Nanobody variants against Mb0031

The target was the uncharacterized protein Mb0031 from Mycobacterium bovis.

Target sequence: MVSGSDSRSEPSQLSDRDLVESVLRDLSEAADKWEALVTQAETVTYSVDLGDVRAVANSDGRLLELTLHPGVMTGYAHGELADRVNLAITALRDEVEAENRARYGGRLQ

Starting nanobody, numbered sequentially like the target: EVQLVESGGGVVQPGGSLRLSCAASGFTLSWYNLYWYRQAAGIERELIARINFFGRAEYVDSVKGRFTISRDNSENTMYLQMNSLRAEDTGLYYCAAESIVRRSDESSFYWGQGTLVTVSS

Folding the sequences together gives this model.
């Protein structure tokens, strides 16, 4: 379990003030970047339809819909179904990540 | 940016063979269905062969048995092997690619510029 509450519970040498100011600045910068990304990506969805599996995700990569053809549960071996679902999810994730990189570029490296 | 470039067209005698290539740049073909179309003079562009992202190929009857579509994802290229060519096969040949992942606000369909194939005696 990660209760990463404290692997070595605290930074050893920074003053509390300096640490707080650094964290607040980092959060503000992250919030600004996130807000810009959300504004541009707010209504966009990505979908893949393999015929037997259909999946939809938003620009954050969150799965919004997964639909299975009725015959999939009886026509596929157990591992085959998992492979098809994973294929659809992987294609969605890869394209969302590639598109985000192309549109919002270098800052995420 | 995103580009499909055909090559391999040329002049060939009836019964001859040509191999067309379609190289993609600016994106990878792994998650794309791929197509070859041809356009004879004065006629609308027609689909002649397609190969899905898994590698399953389908053909129209007029080319079945003579043409073979294939893909090489590691070279980011699709091919059309054309054998037993006939005068009727003369035309501009276009490759096209369609992402299996569709973005709701954009087309995911790309066209090449075409390569000319002339079959004449």
């Amino acid at each position: 379990m990660v209760s990463g509450s404290d692997s070595r519970s605290e930074p050893s040498q920074l003053s509390d003030r300096d640490l707080v100011e650094s964290v607040l600045r980092d959060l503000s910068e992250a919030a600004d970047k996130w807000e810009a990304l959300v504004t541009q990506a707010e209504t966009v969805t990505y979908s893949v339809d393999l015929g037997d599996v259909r999946a939809v995700a938003n620009s954050d990569g969150r799965l919004l819909e997964l639909t299975l053809h009725p015959g999939v549960m009886t026509g596929y071996a157990h591992g085959e179904l998992a492979d098809r679902v994973n294929l659809a999810i992987t294609a969605l994730r890869d394209e969302v990540e590639a598109e985000n990189r192309a549109r919002y570029g270098g800052r995420l490296q | 940016e995103v580009q499909l470039v055909e090559s391999g067209g040329g002049v060939v005698q009836p019964g001859g063979s040509l191999r067309l290539s379609c190289a993609a740049s600016g994106f990878t073909l792994s998650w794309y269905n791929l197509y070859w179309y041809r356009q004879a003079a004065g006629i609308e562009r027609e689909l002649i062969a397609r190969i899905n992202f898994f590698g399953r190929a389908e053909y129209v009857d007029s080319v079945k048995g003579r043409f073979t579509i294939s893909r090489d994802n590691s070279e980011n290229t699709m091919y059309l092997q054309m054998n037993s060519l006939r005068a009727e096969d003369t035309g501009l040949y276009y490759c096209a690619a369609e992402s299996i992942v569709r973005r709701s606000d954009e087309s995911s369909f790309y066209w090449g510029q075409g390569t000319l194939v002339t079959v004449s005696s």

Every structure and binding effect described here was predicted by computation, not measured.

Round 1. The CDR3 mutations R102->K/E106->K ranked slightly better than the start and became the template, the best design so far. Position 102 kept its backbone hydrogen bond with target S47. E106 had formed a salt bridge with target R103 but sat near the like-charged target E99, which K106 only brushed. Relief of that repulsion may have outweighed losing the bridge and a hydrogen bond from binder R103 to target Y46.

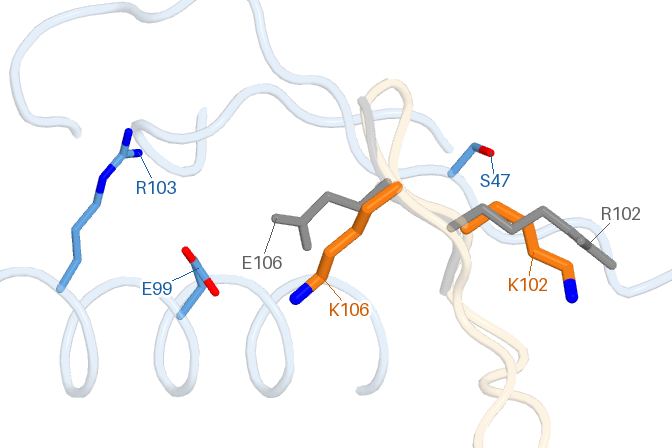
R102->K/E106->K with target S47, E99 and R103, showing old side chains in gray, new ones in orange and target residues in blue. Dashes in these pictures mark polar contacts in a single prediction; the discussion ignores those that don't recur across predictions.

Round 2. Computed binding went down with W31->L/K102->R, and the template stayed. In CDR1, W31 had rested against target helix residues L87, T90 and A91 and hydrogen-bonded to D94. Leucine, which has no polar group, kept only L87 and A91. Position 102 retained its backbone bond, making position 31 the likelier cause.

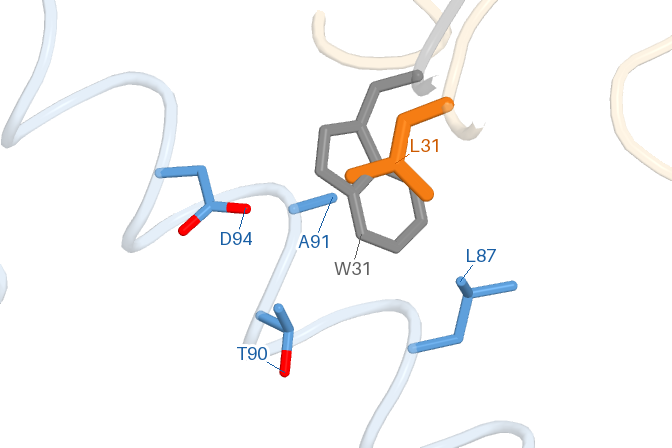
W31->L with target L87, T90, A91 and D94.

Round 3. R103->V in the binder's CDR3 was predicted to boost binding and was carried forward. Valine kept the arginine's contact with target Y46 but gave up its salt bridge to E99. Meanwhile, binder D105 gained a salt bridge with target R103, and binder K106 settled against target E99. A small, neutral side chain may have let these neighbors pair more favorably.

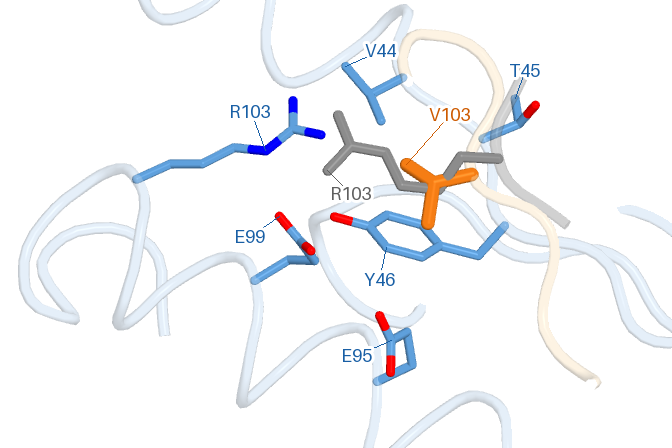
Binder R103->V with target V44, T45, Y46, E95, E99 and R103.

Round 4. N33->D in CDR1 was predicted to be harmless, with no real gain, and was not kept. Neither residue made steady contact with the target, which probably explained the tolerance. Binder D105 picked up a hydrogen bond to target Q40 without evident benefit.

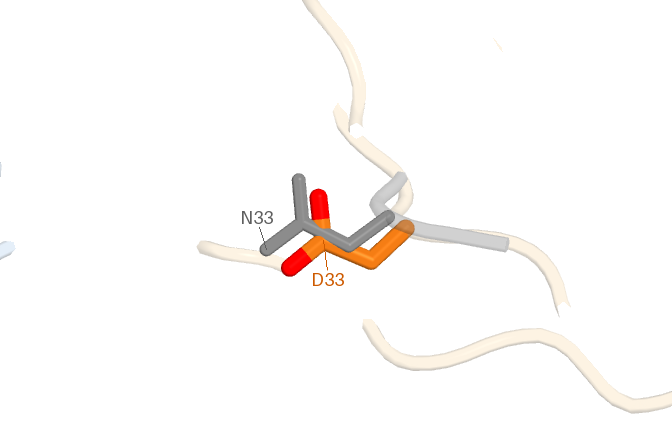
N33->D, with no target residue near enough to draw.

Round 5. W31->M/V101->W ranked far worse than the template. The binder could not be placed reliably, so its new contacts were unknown. V101 in CDR3 had nestled among target Y46, A91 and E95, where tryptophan was plausibly too large, and methionine could not replace W31's hydrogen bond to target D94. Either mutation could have been responsible.

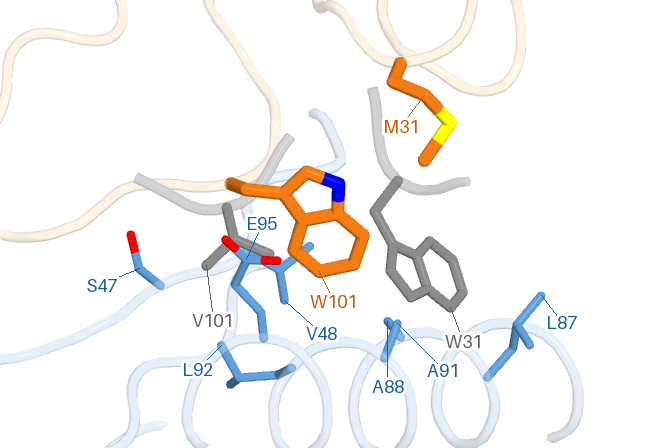
W31->M/V101->W with target S47, V48, L87, A91, L92 and E95.

Round 6. With W31->F/V103->R, computed binding went down sharply. F31 covered the same helical patch as tryptophan but lacked the ring NH that bonded to target D94. Binder R103 regained its bridge to target E99, while binder D105 lost its bridge to target R103, and binder K106 and F54 lost their packing. New hydrogen bonds from binder G26, Y32 and S99 evidently did not compensate.

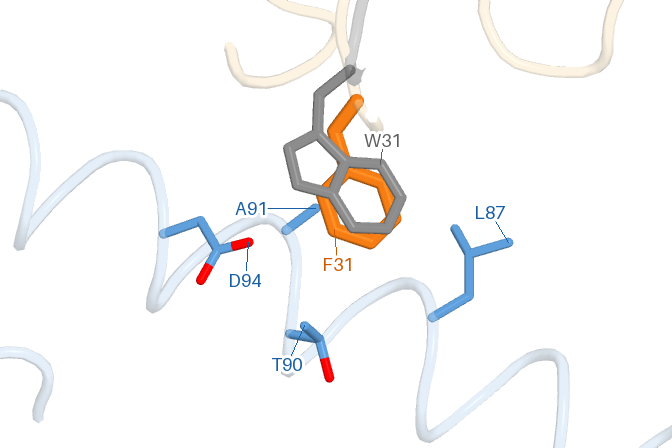
W31->F with target L87, T90, A91 and D94.

Round 7. The CDR3 pair I100->S/D105->Y was predicted to be very harmful. I100 had packed against V48 on the target strand, which serine only grazed. Y105 kept target V44 and hydrogen-bonded to target E99 and R103, but could not form the aspartate's salt bridge. Binder F53 also came off target L87. The lost hydrophobic contacts and charge pair probably mattered more than the added bonds.

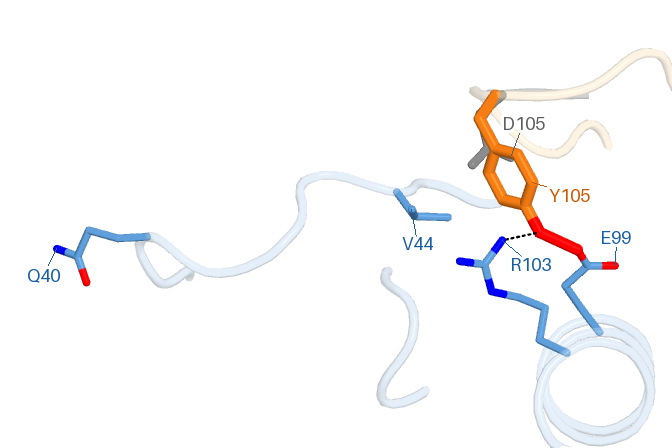
D105->Y with target Q40, V44, E99 and R103.

Round 8. F54->W/V101->K was predicted to diminish binding greatly, and no dependable model of the complex emerged. F54 in CDR2 had leaned on target L87, and V101 on target Y46, A91 and E95. A long, charged lysine may have fitted the valine's site poorly, even with E95 nearby, although its effect could not be separated from that of W54.

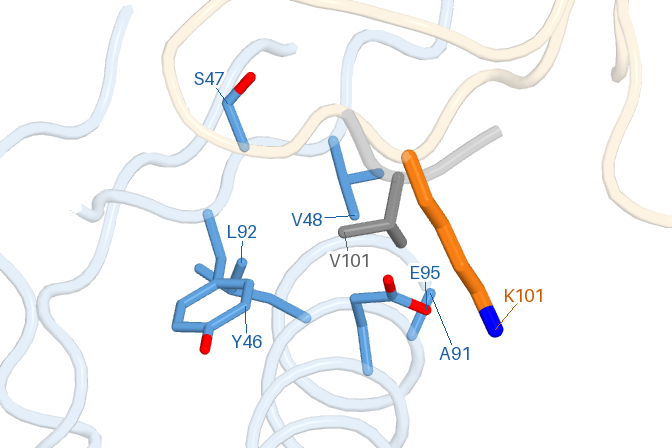
V101->K with target Y46, S47, V48, A91, L92 and E95.

Round 9. Y32->H/V103->A ranked about level with the template, which was retained. In CDR1, histidine skimmed target E95 just as tyrosine had. Alanine still reached target Y46, suggesting that position 103 needed little bulk. Binder W31 gained contact with target E95 while binder K106 slipped off target E99, so small effects may have cancelled.

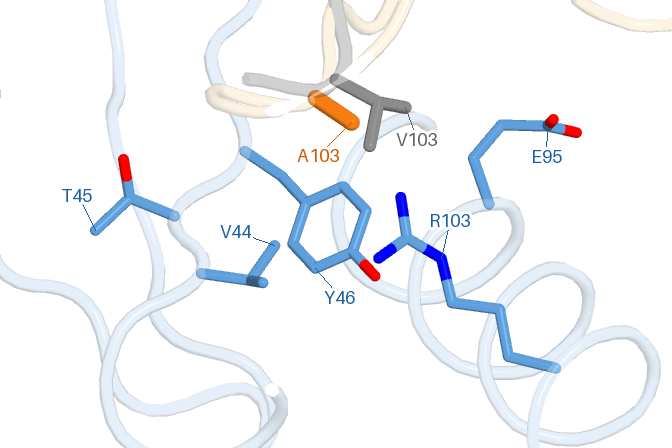
V103->A with target V44, T45, Y46, E95 and R103.

Round 10. Computed binding hardly moved with W31->K/F53->M, and neither mutation was adopted. K31 gave up the tryptophan's packing but formed a salt bridge with target D94. In CDR2, M53 held target L87 and released L50, which binder F54 took over. A polar link to D94 therefore seemed more important than an aromatic ring at position 31.

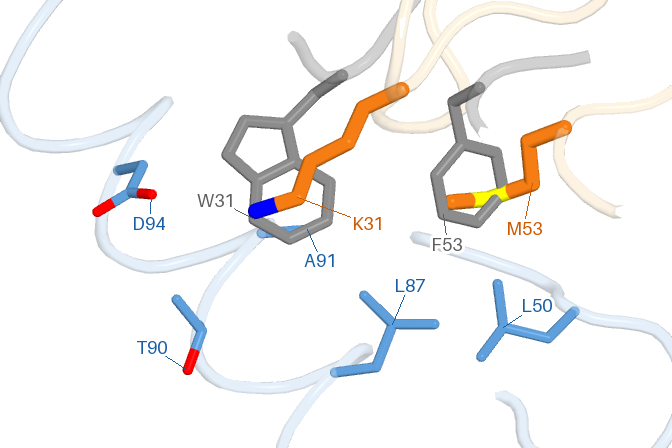
W31->K/F53->M with target L50, L87, T90, A91 and D94.

Round 11. The single mutation K106->Y ranked far worse. In the template, K106 lay against target E99 and formed a salt bridge with it, whereas tyrosine found no lasting partner. Binder S104 also lost packing and a hydrogen bond at target T45, and binder D105 lost its bridge to target R103. The lysine appeared to steady this whole stretch of CDR3.

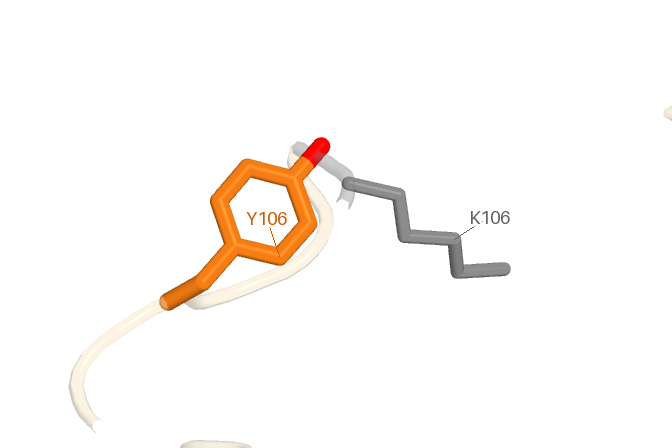
K106->Y, with the old binder laid onto the new pose and no target residue near enough to draw.

Round 12. W31->S/F53->Y was predicted to be harmful. S31 made only glancing contact with target A91, leaving the helix packing and the D94 bond unreplaced. Y53 kept target L50 and L87 and added a hydrogen bond to R84, while binder F54 lost L87. The losses at position 31 were the more plausible cause.

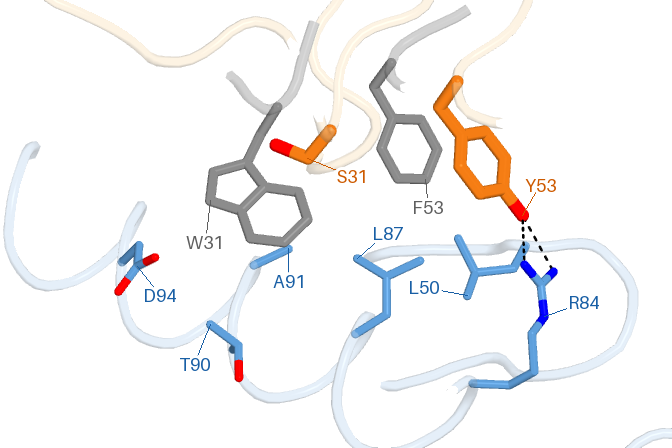
W31->S/F53->Y with target L50, R84, L87, T90, A91 and D94.

Round 13. For S104->L/K106->R, computed binding went down steeply, and the binder's placement became too uncertain to read contacts. S104 had fitted closely against target T45, with both a backbone pairing and a further hydrogen bond to its backbone. Leucine added bulk and removed the hydroxyl. Arginine preserved the charge at 106, so leucine was the stronger suspect, though neither was tested alone.

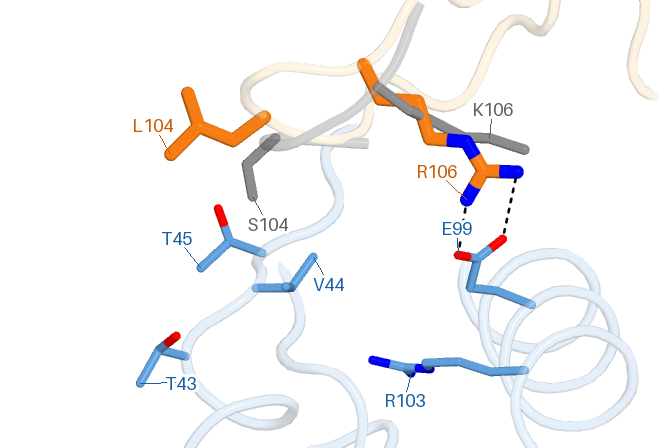
S104->L/K106->R with target T43, V44, T45, E99 and R103.

Round 14. S30->R/F54->D ranked better and became the new template. In CDR1, S30 had made no steady contact, and R30 only just reached target L87. D54 gave up the phenylalanine's contact with L87 and gained no stable replacement. The contacts did not explain the improvement.

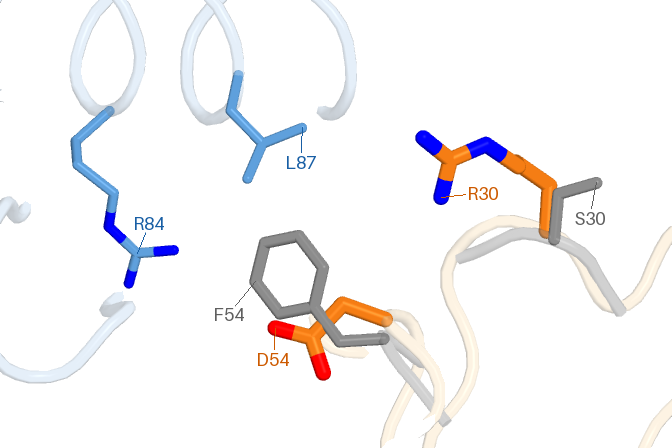
S30->R/F54->D with target R84 and L87.

Round 15. K102->R left computed binding essentially unchanged, and the template kept lysine. Both residues paired with target S47 through main-chain atoms, which presumably made the choice between these two basic side chains unimportant.

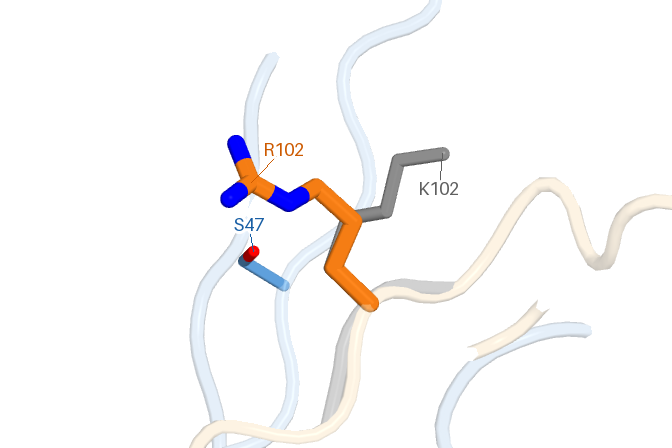
K102->R with target S47.

Round 16. W31->S/D105->W was predicted to diminish binding severely. Serine again barely reached the target helix and lost the D94 bond. W105 lay against target Q40 and V44 but forfeited the bridge to target R103. Binder K106 also came away from target E99, and binder S104 lost its packing on target T45. Gains elsewhere, including a salt bridge from binder D54 to target R84, apparently fell well short of these losses.

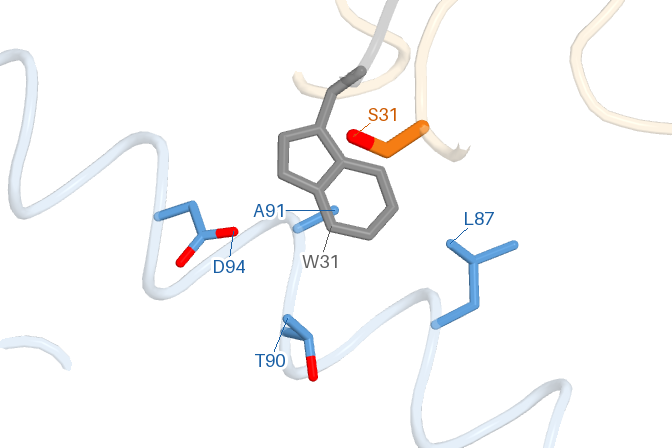
W31->S with target L87, T90, A91 and D94.

The best design overall was the template from round 14, carrying S30->R/F54->D/R102->K/R103->V/E106->K. It ranked far better than the start, and its interface was predicted with confidence.

Final sequence: EVQLVESGGGVVQPGGSLRLSCAASGFTLRWYNLYWYRQAAGIERELIARINFDGRAEYVDSVKGRFTISRDNSENTMYLQMNSLRAEDTGLYYCAAESIVKVSDKSSFYWGQGTLVTVSS

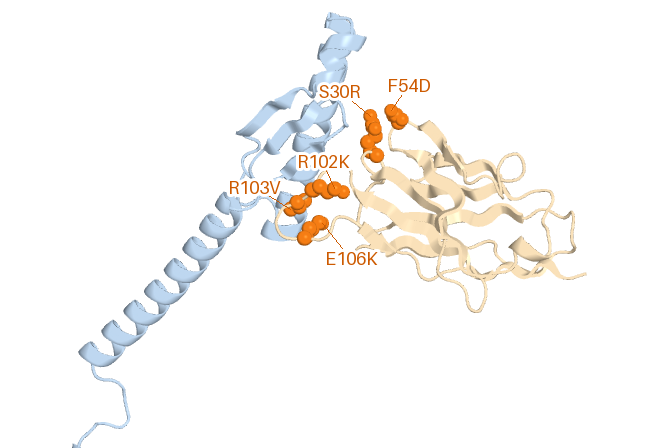
The final complex, with the target in pale blue, the binder in pale orange and side chains that differ from the start as orange spheres.

The predictions favored a CDR3 that paired its backbone with target S47 and T45 through positions 102 and 104, with lysine or arginine at 102 and serine at 104. Around these bonds they favored aliphatic side chains: I100 on target V48, V101 among target Y46, A91, L92 and E95, and valine or alanine at 103 on Y46. Matched charges completed the loop, with binder D105 facing target R103 and binder K106 facing target E99.

Outside CDR3, the predictions favored a side chain at 31 that engaged target D94, either tryptophan, which also covered the helix, or lysine in one paired test. Position 53 suited a hydrophobic residue against target L87. R30 and D54 were favored together, for unclear reasons.

The clearest things to avoid were arginine at binder position 103 and tyrosine at 106, each isolated by a single mutation. Paired mutations also argued, less directly, against losing the link from 31 to target D94, and against serine at 100, bulky or charged residues at 101, leucine at 104 and aromatics at 105.